Side-chain replacements in a nanobody designed against RsbRA

The starting design is a 122-residue nanobody (VHH), modelled against a mostly helical surface of the bacterial RsbT co-antagonist protein RsbRA. Nothing here is measured in a laboratory: all structures are predicted, and each effect is judged from a computed interface score.

Target sequence: MKLWDGVLALPMIGTLDSQRTQVVMESLLQRIVDTGSEIAIIDITSVPTVDTLVAQHLLKTVTAIRLMGADAIISGVRPQIAQTIVHLGLDLQGIVTKANLADALGLALKRTGLTVTQAMR

Starting nanobody: QVQLQESGGGLVQAGGSLRLSCAASGTIARIIAMGWYRQAPGKERELVASILSSGAANYADSVKGRFTISRDNAKNTVYLQMNSLKPEDTAVYYCAVLVEDADDGDYAYEYWGQGTQVTVSS

Modelled complex:
């Protein structure tokens, strides 16, 4: 979903598995190229749990987004999910995370040279 | 294990052309994305061009219209054709790939080459 010029957001809903996460990654990467997007937000607010395989697919997706020249932000990372990722030995350092989509969008607009004041006017 | 071998760098006069190659070898299941990055002395590494398995490509604004990325799927090789070279293109150019694990495609790993020097003289 294109939120703004240069910004894509993908809300993930329901139970994730490796197949759904793979389909999401492939679609998001293609859209980044097609739209010339600078930032992609992956929102997991509505994902109740994250297991090892889902966490690995999220990291794979973030790495791929960065390789394609865009920034990746994961929003909706609750403390329980963050603890699960650390417990599984996965490295969150270098991945931008936000507690909710609004904060992720605010950061995305700032990085694309837009301000909240301009967006509100 | 995946190994990347870059070639094609060198010294060229401004306005000239070079073609970089990066061949991936080893245990390769699926390459999700491939790209070229560069780092000039005292600067951060930056994207030059990247390409998906579909062939869709992205370019840095500073190289659009001058550089073309392409891939040869049969050889697991990515190319960067660099035309109309400028002194500011002088940098070490790195190849990078994101490759799915051969035994478990749920995992993927990023591999980087050692870099090849491109020097553009005036």

Residues are numbered sequentially along each chain, not by an antibody scheme. The nanobody's CDR1 loop meets target Met25, Glu26, Lys60 and Leu67, while CDR2 lies against target Leu29, Gln30, Val33 and Met68. CDR3 reaches target Gln22 and follows the helical stretch from Leu53 to Ala64. From the binder's framework, Tyr37 rests on target Leu67 and hydrogen-bonds to its backbone, and Leu47 sits against target Gly69. Every replacement is in the binder, and each mutant is built from, and compared with, the best design so far.

The first mutant carries I32L in CDR1, where Ile32 rests on target Met25 and Lys60. It is predicted to bind much worse and is dropped. No reliable binding pose emerges. Since leucine matches isoleucine in size and hydrophobicity, the shape of the side chain probably matters here.

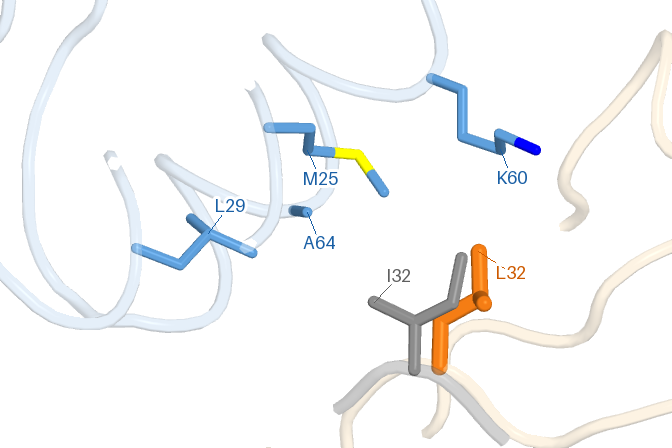
I32L, with the old side chain in gray, the new one in orange, and target Met25, Leu29, Lys60 and Ala64 in blue. The close-ups each come from a single predicted structure, whose polar contacts are dashed; the text goes by what most predictions agree on, which may be fewer bonds.

R30I and L52P come together. Binder Arg30 forms a salt bridge with target Glu26, and Leu52 in CDR2 lies against target Leu29 and Met68. The predicted effect is strongly negative, and the starting design stays. The mutant cannot be placed with confidence. Proline may distort CDR2, but its effect cannot be separated from the change at position 30.

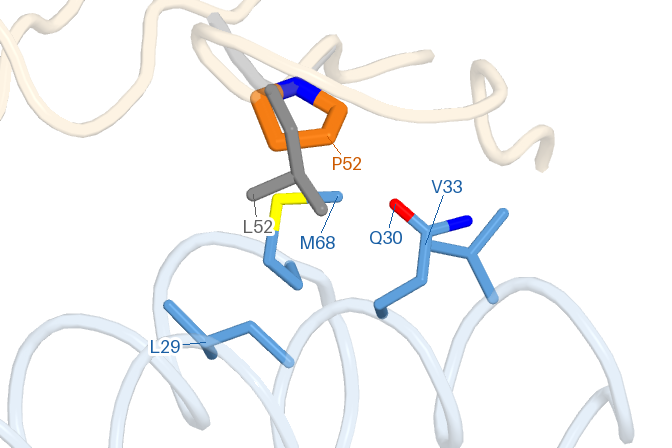
L52P, laid onto the earlier design's pose, with target Leu29, Gln30, Val33 and Met68.

The next mutant pairs L52I, at that same contact with target Leu29 and Met68, with L98K in CDR3, where Leu98 covers target Thr63 and Ala64. It is a far poorer predicted binder and is discarded. There is no dependable pose to inspect. Burying a charged lysine against uncharged residues would plausibly be costly, although the isoleucine may also contribute.

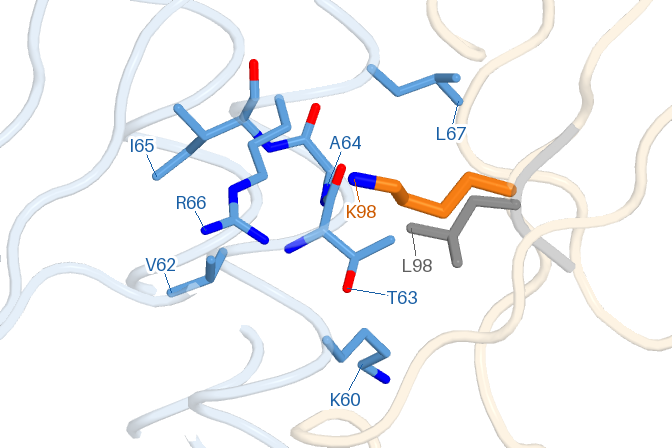
L98K, superimposed on the earlier design's pose, with target residues including Thr63, Ala64 and Leu67.

A56Q alone replaces a CDR2 alanine that touches target Val33. The replacement is predicted to be severely damaging and is not kept. The modelled complex is too uncertain to show why, but a polar amide may be a poor partner for the hydrophobic valine.

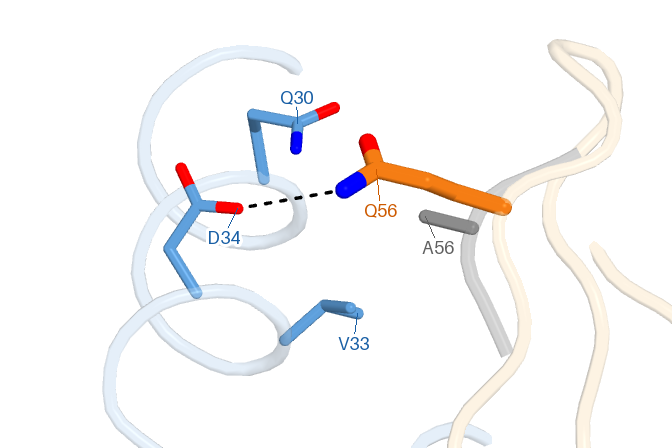
A56Q beside target Gln30, Val33 and Asp34.

L52I returns, now with E110L. Binder Leu52 contacts target Leu29 and Met68, while Glu110 in CDR3 lies against target Thr63. This mutant is far inferior by the score and is set aside. It has no convincing pose. L52I is common to two large losses and so falls under suspicion, but each time its partner replacement could be responsible.

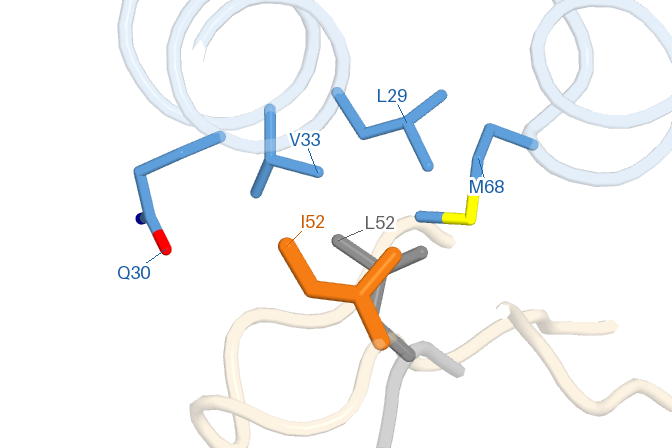
L52I among target Leu29, Gln30, Val33 and Met68.

S50Y and A56M both alter CDR2. Binder Ser50 touches target Met68 and hydrogen-bonds to its backbone, and binder Ala56 meets target Val33. The pair is predicted to bind much worse, leaving the starting design in place. No trustworthy arrangement of the chains is found. A tyrosine ring may not fit where serine approaches the target backbone so closely, though the methionine's share is unknown.

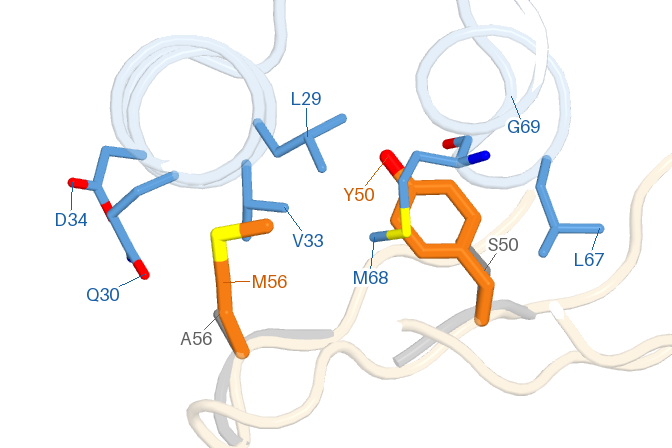
S50Y and A56M, laid onto the earlier design's pose, with target residues including Val33, Leu67, Met68 and Gly69.

G105P and Y107V both alter CDR3. The backbone of binder Gly105 hydrogen-bonds to target Lys60, and binder Tyr107 leans on target Leu53 and Gln56. The mutant is a better predicted binder and becomes the best design so far. Pro105 keeps the hydrogen bond, while Val107 retains only the contact with target Gln56. Proline may stiffen the loop in a suitable shape, or valine may fit more easily; neither is tested alone.

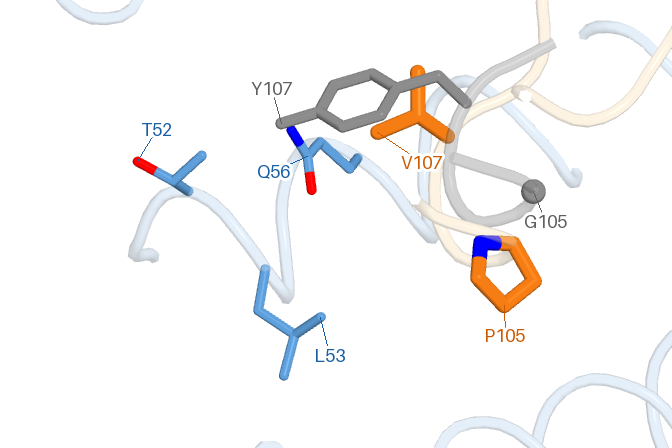
Y107V and G105P with target Thr52, Leu53 and Gln56.

On this background, A57V is combined with E110Q. Binder Ala57 only grazes target Val33, and binder Glu110 rests on target Thr63. The predicted effect is negative, and neither replacement is retained. Both new residues make the same contacts as the old ones, so the contacts do not explain the loss. Removal of the negative charge is one possible cause.

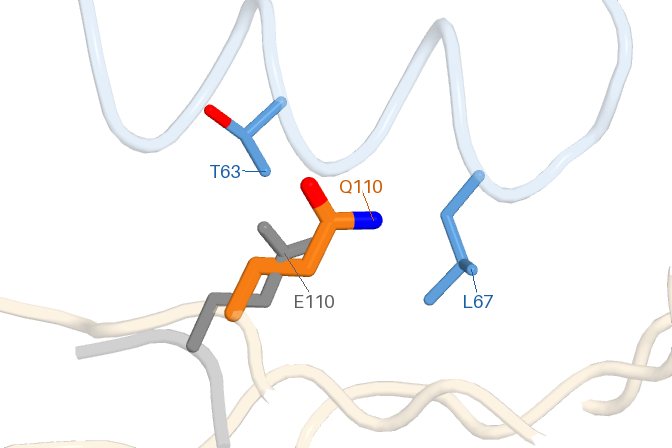
E110Q next to target Thr63 and Leu67.

V107L and A108E change neighbouring CDR3 residues that touch target Gln56 and Lys60, respectively. Together they are predicted to be highly damaging, and both are dropped. The mutant has no well-defined pose. Glutamate could in principle pair with the target lysine, but there may be too little room where alanine sat, and the longer leucine could also interfere.

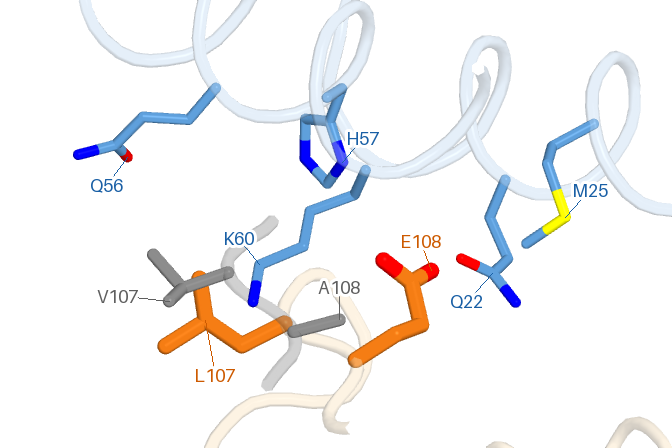
A108E and V107L with target Gln22, Met25, Gln56, His57 and Lys60.

R30Y replaces the arginine paired with target Glu26, and I51V shortens a CDR2 residue that just brushes target Met68. Predicted binding is about the same, and the best design so far is unchanged. Tyr30 makes only glancing contact with target Gln22 and Glu26, and Val51 remains peripheral. The salt bridge therefore appears dispensable, at least in this combination.

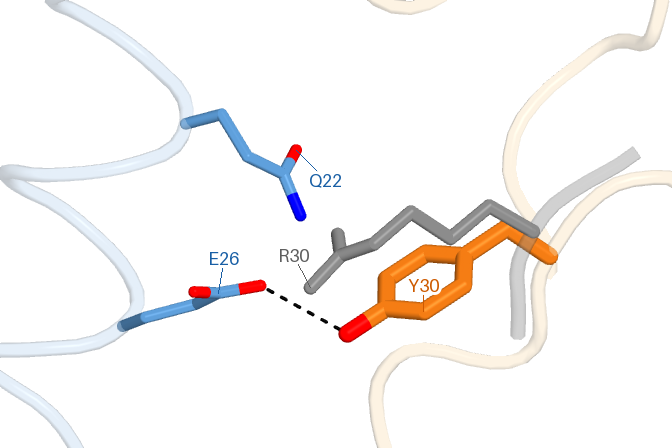
R30Y near target Gln22 and Glu26.

A96D is tried with E100Q. Binder Ala96 scarcely reaches target Leu67, whereas binder Glu100 hydrogen-bonds to target Gln22 and forms a salt bridge with target Lys60. The mutant is inferior by the score and is not carried forward. Gln100 keeps the hydrogen bond but loses the salt bridge. Binder Asp96, Leu47 and Ser50 now press on target Leu67, whose backbone hydrogen bond passes from binder Tyr37 to Ser50. The lost charge pair or the carboxylate beside a leucine may outweigh the added contacts.

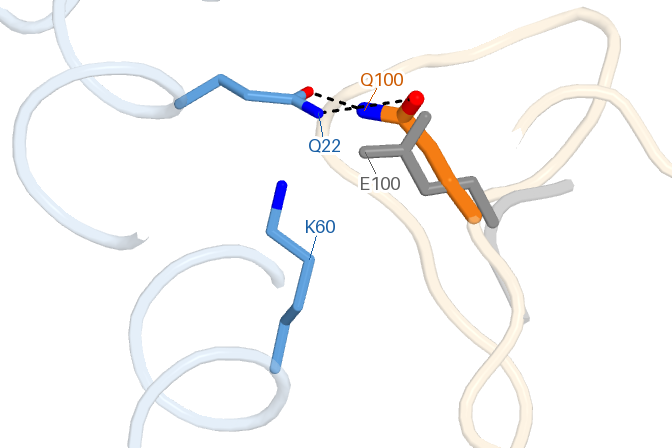
E100Q with target Gln22 and Lys60.

The next mutant carries A57R and D106L. Binder Ala57 lies at the fringe of target Val33, and binder Asp106, in the current model, hydrogen-bonds to target Ser18 and rests against Leu53 and His57. The result is a poorer predicted binder, which is discarded. Leu106 touches target Ser18 and His57 but lacks the hydrogen bond and the Leu53 contact. Arg57 stays marginal, and binder Leu98 gains a contact with target Leu67. Losing the aspartate's polar interaction is a plausible cause, though the added positive charge may matter too.

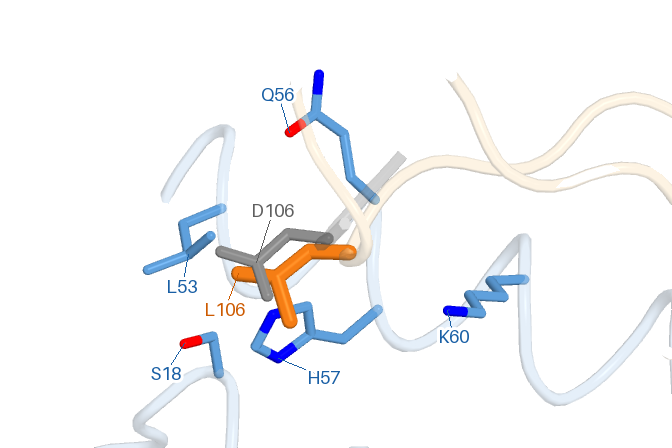
D106L with target Ser18, Leu53, Gln56, His57 and Lys60.

A33V alone enlarges a CDR1 alanine that at this stage only skims target Leu67 and Met68. It is predicted to be advantageous and joins the best design so far. The binder's new Val33 nestles against target Ala64, Leu67 and Met68, and binder Glu110 also gains a contact with Leu67. The two added methyl groups probably fill spare room over this hydrophobic patch.

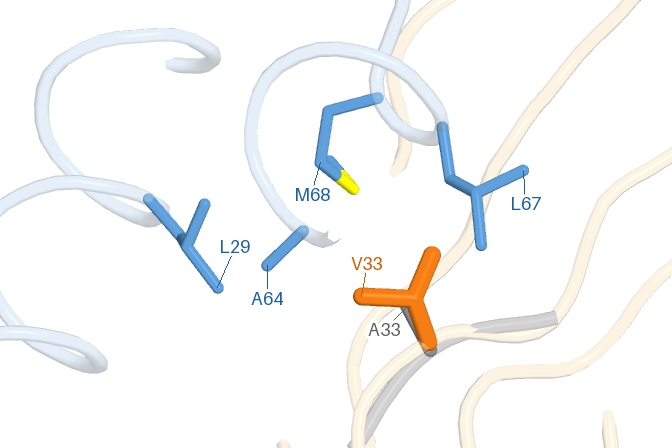
A33V with target Leu29, Ala64, Leu67 and Met68.

A56L revisits the CDR2 alanine facing the target's Val33. It is predicted to be tolerated, with no clear gain, so alanine stays. Leu56 contacts target Gln30 as well as Val33, while binder Glu100 loses its hydrogen bond to target Gln22. This suggests that the trouble with glutamine here is polarity more than size, although the two mutants have different backgrounds.

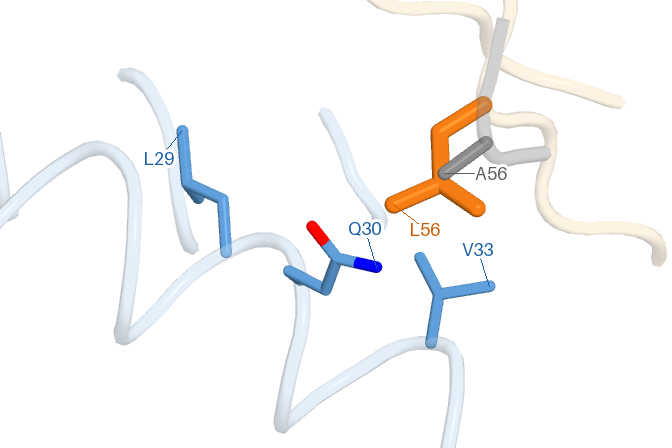
A56L beside target Leu29, Gln30 and Val33.

A96G removes a methyl group that lies just within reach of target Leu67. The predicted effect is neutral, and the replacement is not adopted. Gly96 has no consistent contact with the target, so the methyl group seems to add little to the interface.

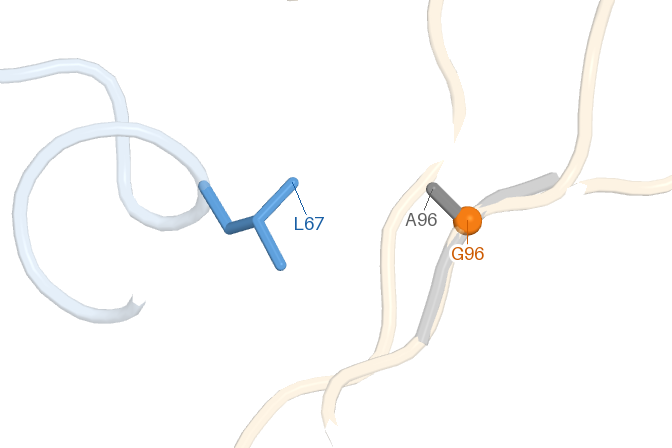
A96G near target Leu67.

A57L and D101F introduce larger hydrophobic side chains. Binder Ala57 grazes target Val33, and binder Asp101 has no persistent target contact. The mutant is predicted to bind about equally well and is not kept. Neither new residue engages the target further, probably because both lie outside the main interface. Elsewhere, binder Ile32 loses its contact with target Met25, and target Met68 loses its contact with binder Val33 and its hydrogen bond with binder Ser50, without an evident net cost.

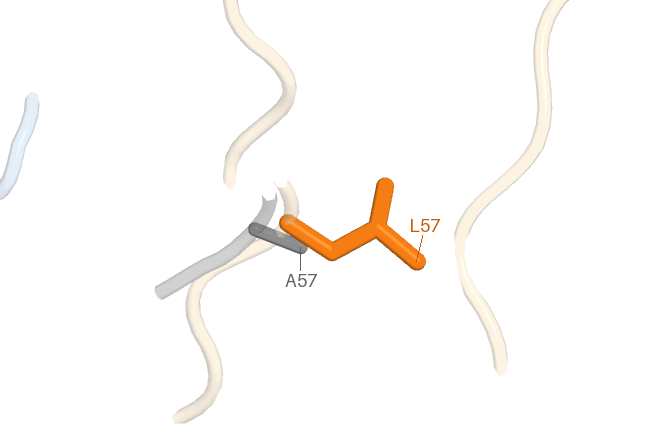
A57L, with no target residue close enough to be drawn.

L98R and A108Y change two CDR3 residues, Leu98 on target Thr63 and Ala64, and Ala108 on target Lys60. The predicted effect is strongly negative, and both are rejected. The nanobody is no longer placed reliably. Charge at position 98 or bulk at position 108 could each disrupt the close fit to the helix, in line with the earlier mutants containing L98K and A108E.

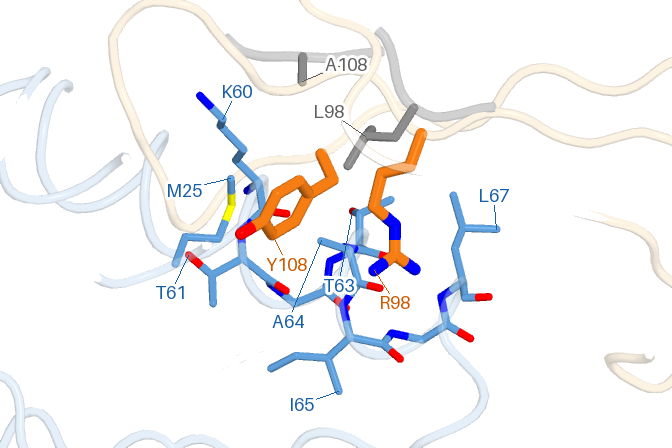
L98R and A108Y, overlaid on the earlier design's pose, with target residues including Lys60, Thr63 and Ala64.

L52T is paired with V97M. Binder Leu52 sits against target Leu29 and Met68, and binder Val97 has only a slight contact with target Leu67. The mutant is superior by the score, and both replacements are kept. Thr52 holds the same partners, Met97 remains peripheral, and binder Glu100 loses its hydrogen bond to target Gln22. These contacts do not explain the gain, and neither replacement can be credited alone. Threonine branches at the same carbon as isoleucine, so branching alone is unlikely to explain the L52I mutants.

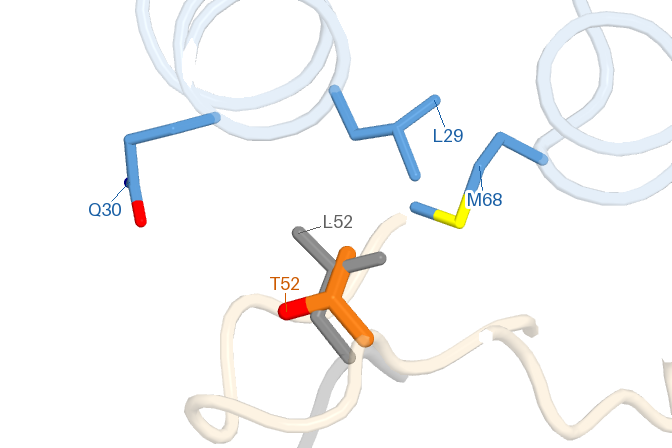
L52T with target Leu29, Gln30 and Met68.

This last mutant is the best design overall, carrying A33V, L52T, V97M, G105P and Y107V. It is a far better predicted binder than the starting design, although confidence in its modelled interface is only moderate.

Final nanobody: QVQLQESGGGLVQAGGSLRLSCAASGTIARIIVMGWYRQAPGKERELVASITSSGAANYADSVKGRFTISRDNAKNTVYLQMNSLKPEDTAVYYCAMLVEDADDPDVAYEYWGQGTQVTVSS

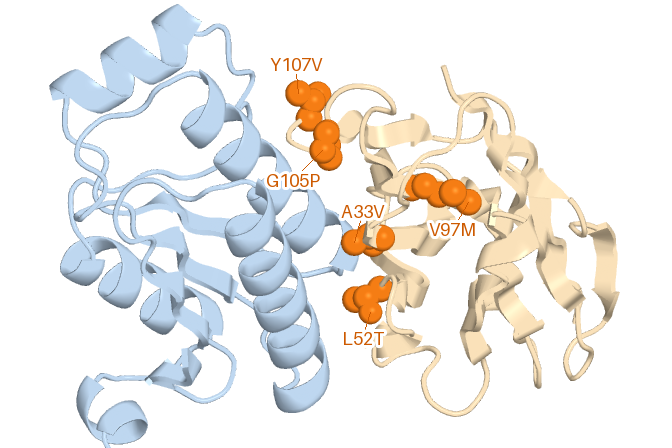
The whole final complex, with the target in pale blue, the binder in pale orange and the side chains that differ from the start as orange spheres.

The predictions favor a binder that fits compact, uncharged side chains onto the hydrophobic surface formed by target Met25, Leu29, Ala64, Leu67 and Met68. The clearest evidence comes from single replacements, which favor valine over alanine at binder position 33 and isoleucine over leucine at 32. Binder Thr52 and Leu98 add to this packing, while binder Tyr37, Ser50 and Asn58 hydrogen-bond to the backbone of target Leu67 and Met68. Around target Lys60, the favored CDR3 offers a salt bridge from Glu100, a backbone hydrogen bond from Pro105 and close contact from the small Ala108. On either side, binder Asp106 bonds to target Ser18 and His57, binder Val107 meets target Gln56, and binder Glu110 lies on target Thr63 and Leu67.

The predictions disfavor glutamine at binder position 56, where alanine or leucine serves. Less certainly, because the evidence comes from paired replacements, they argue against positive charge at 98, large side chains at 50 or 108, proline or isoleucine at 52, and removal of the acidic groups at 100, 106 or 110. Extra hydrophobic bulk at the outlying positions 57 and 101 brings no predicted benefit, whereas a small addition directly over the target's hydrophobic patch does.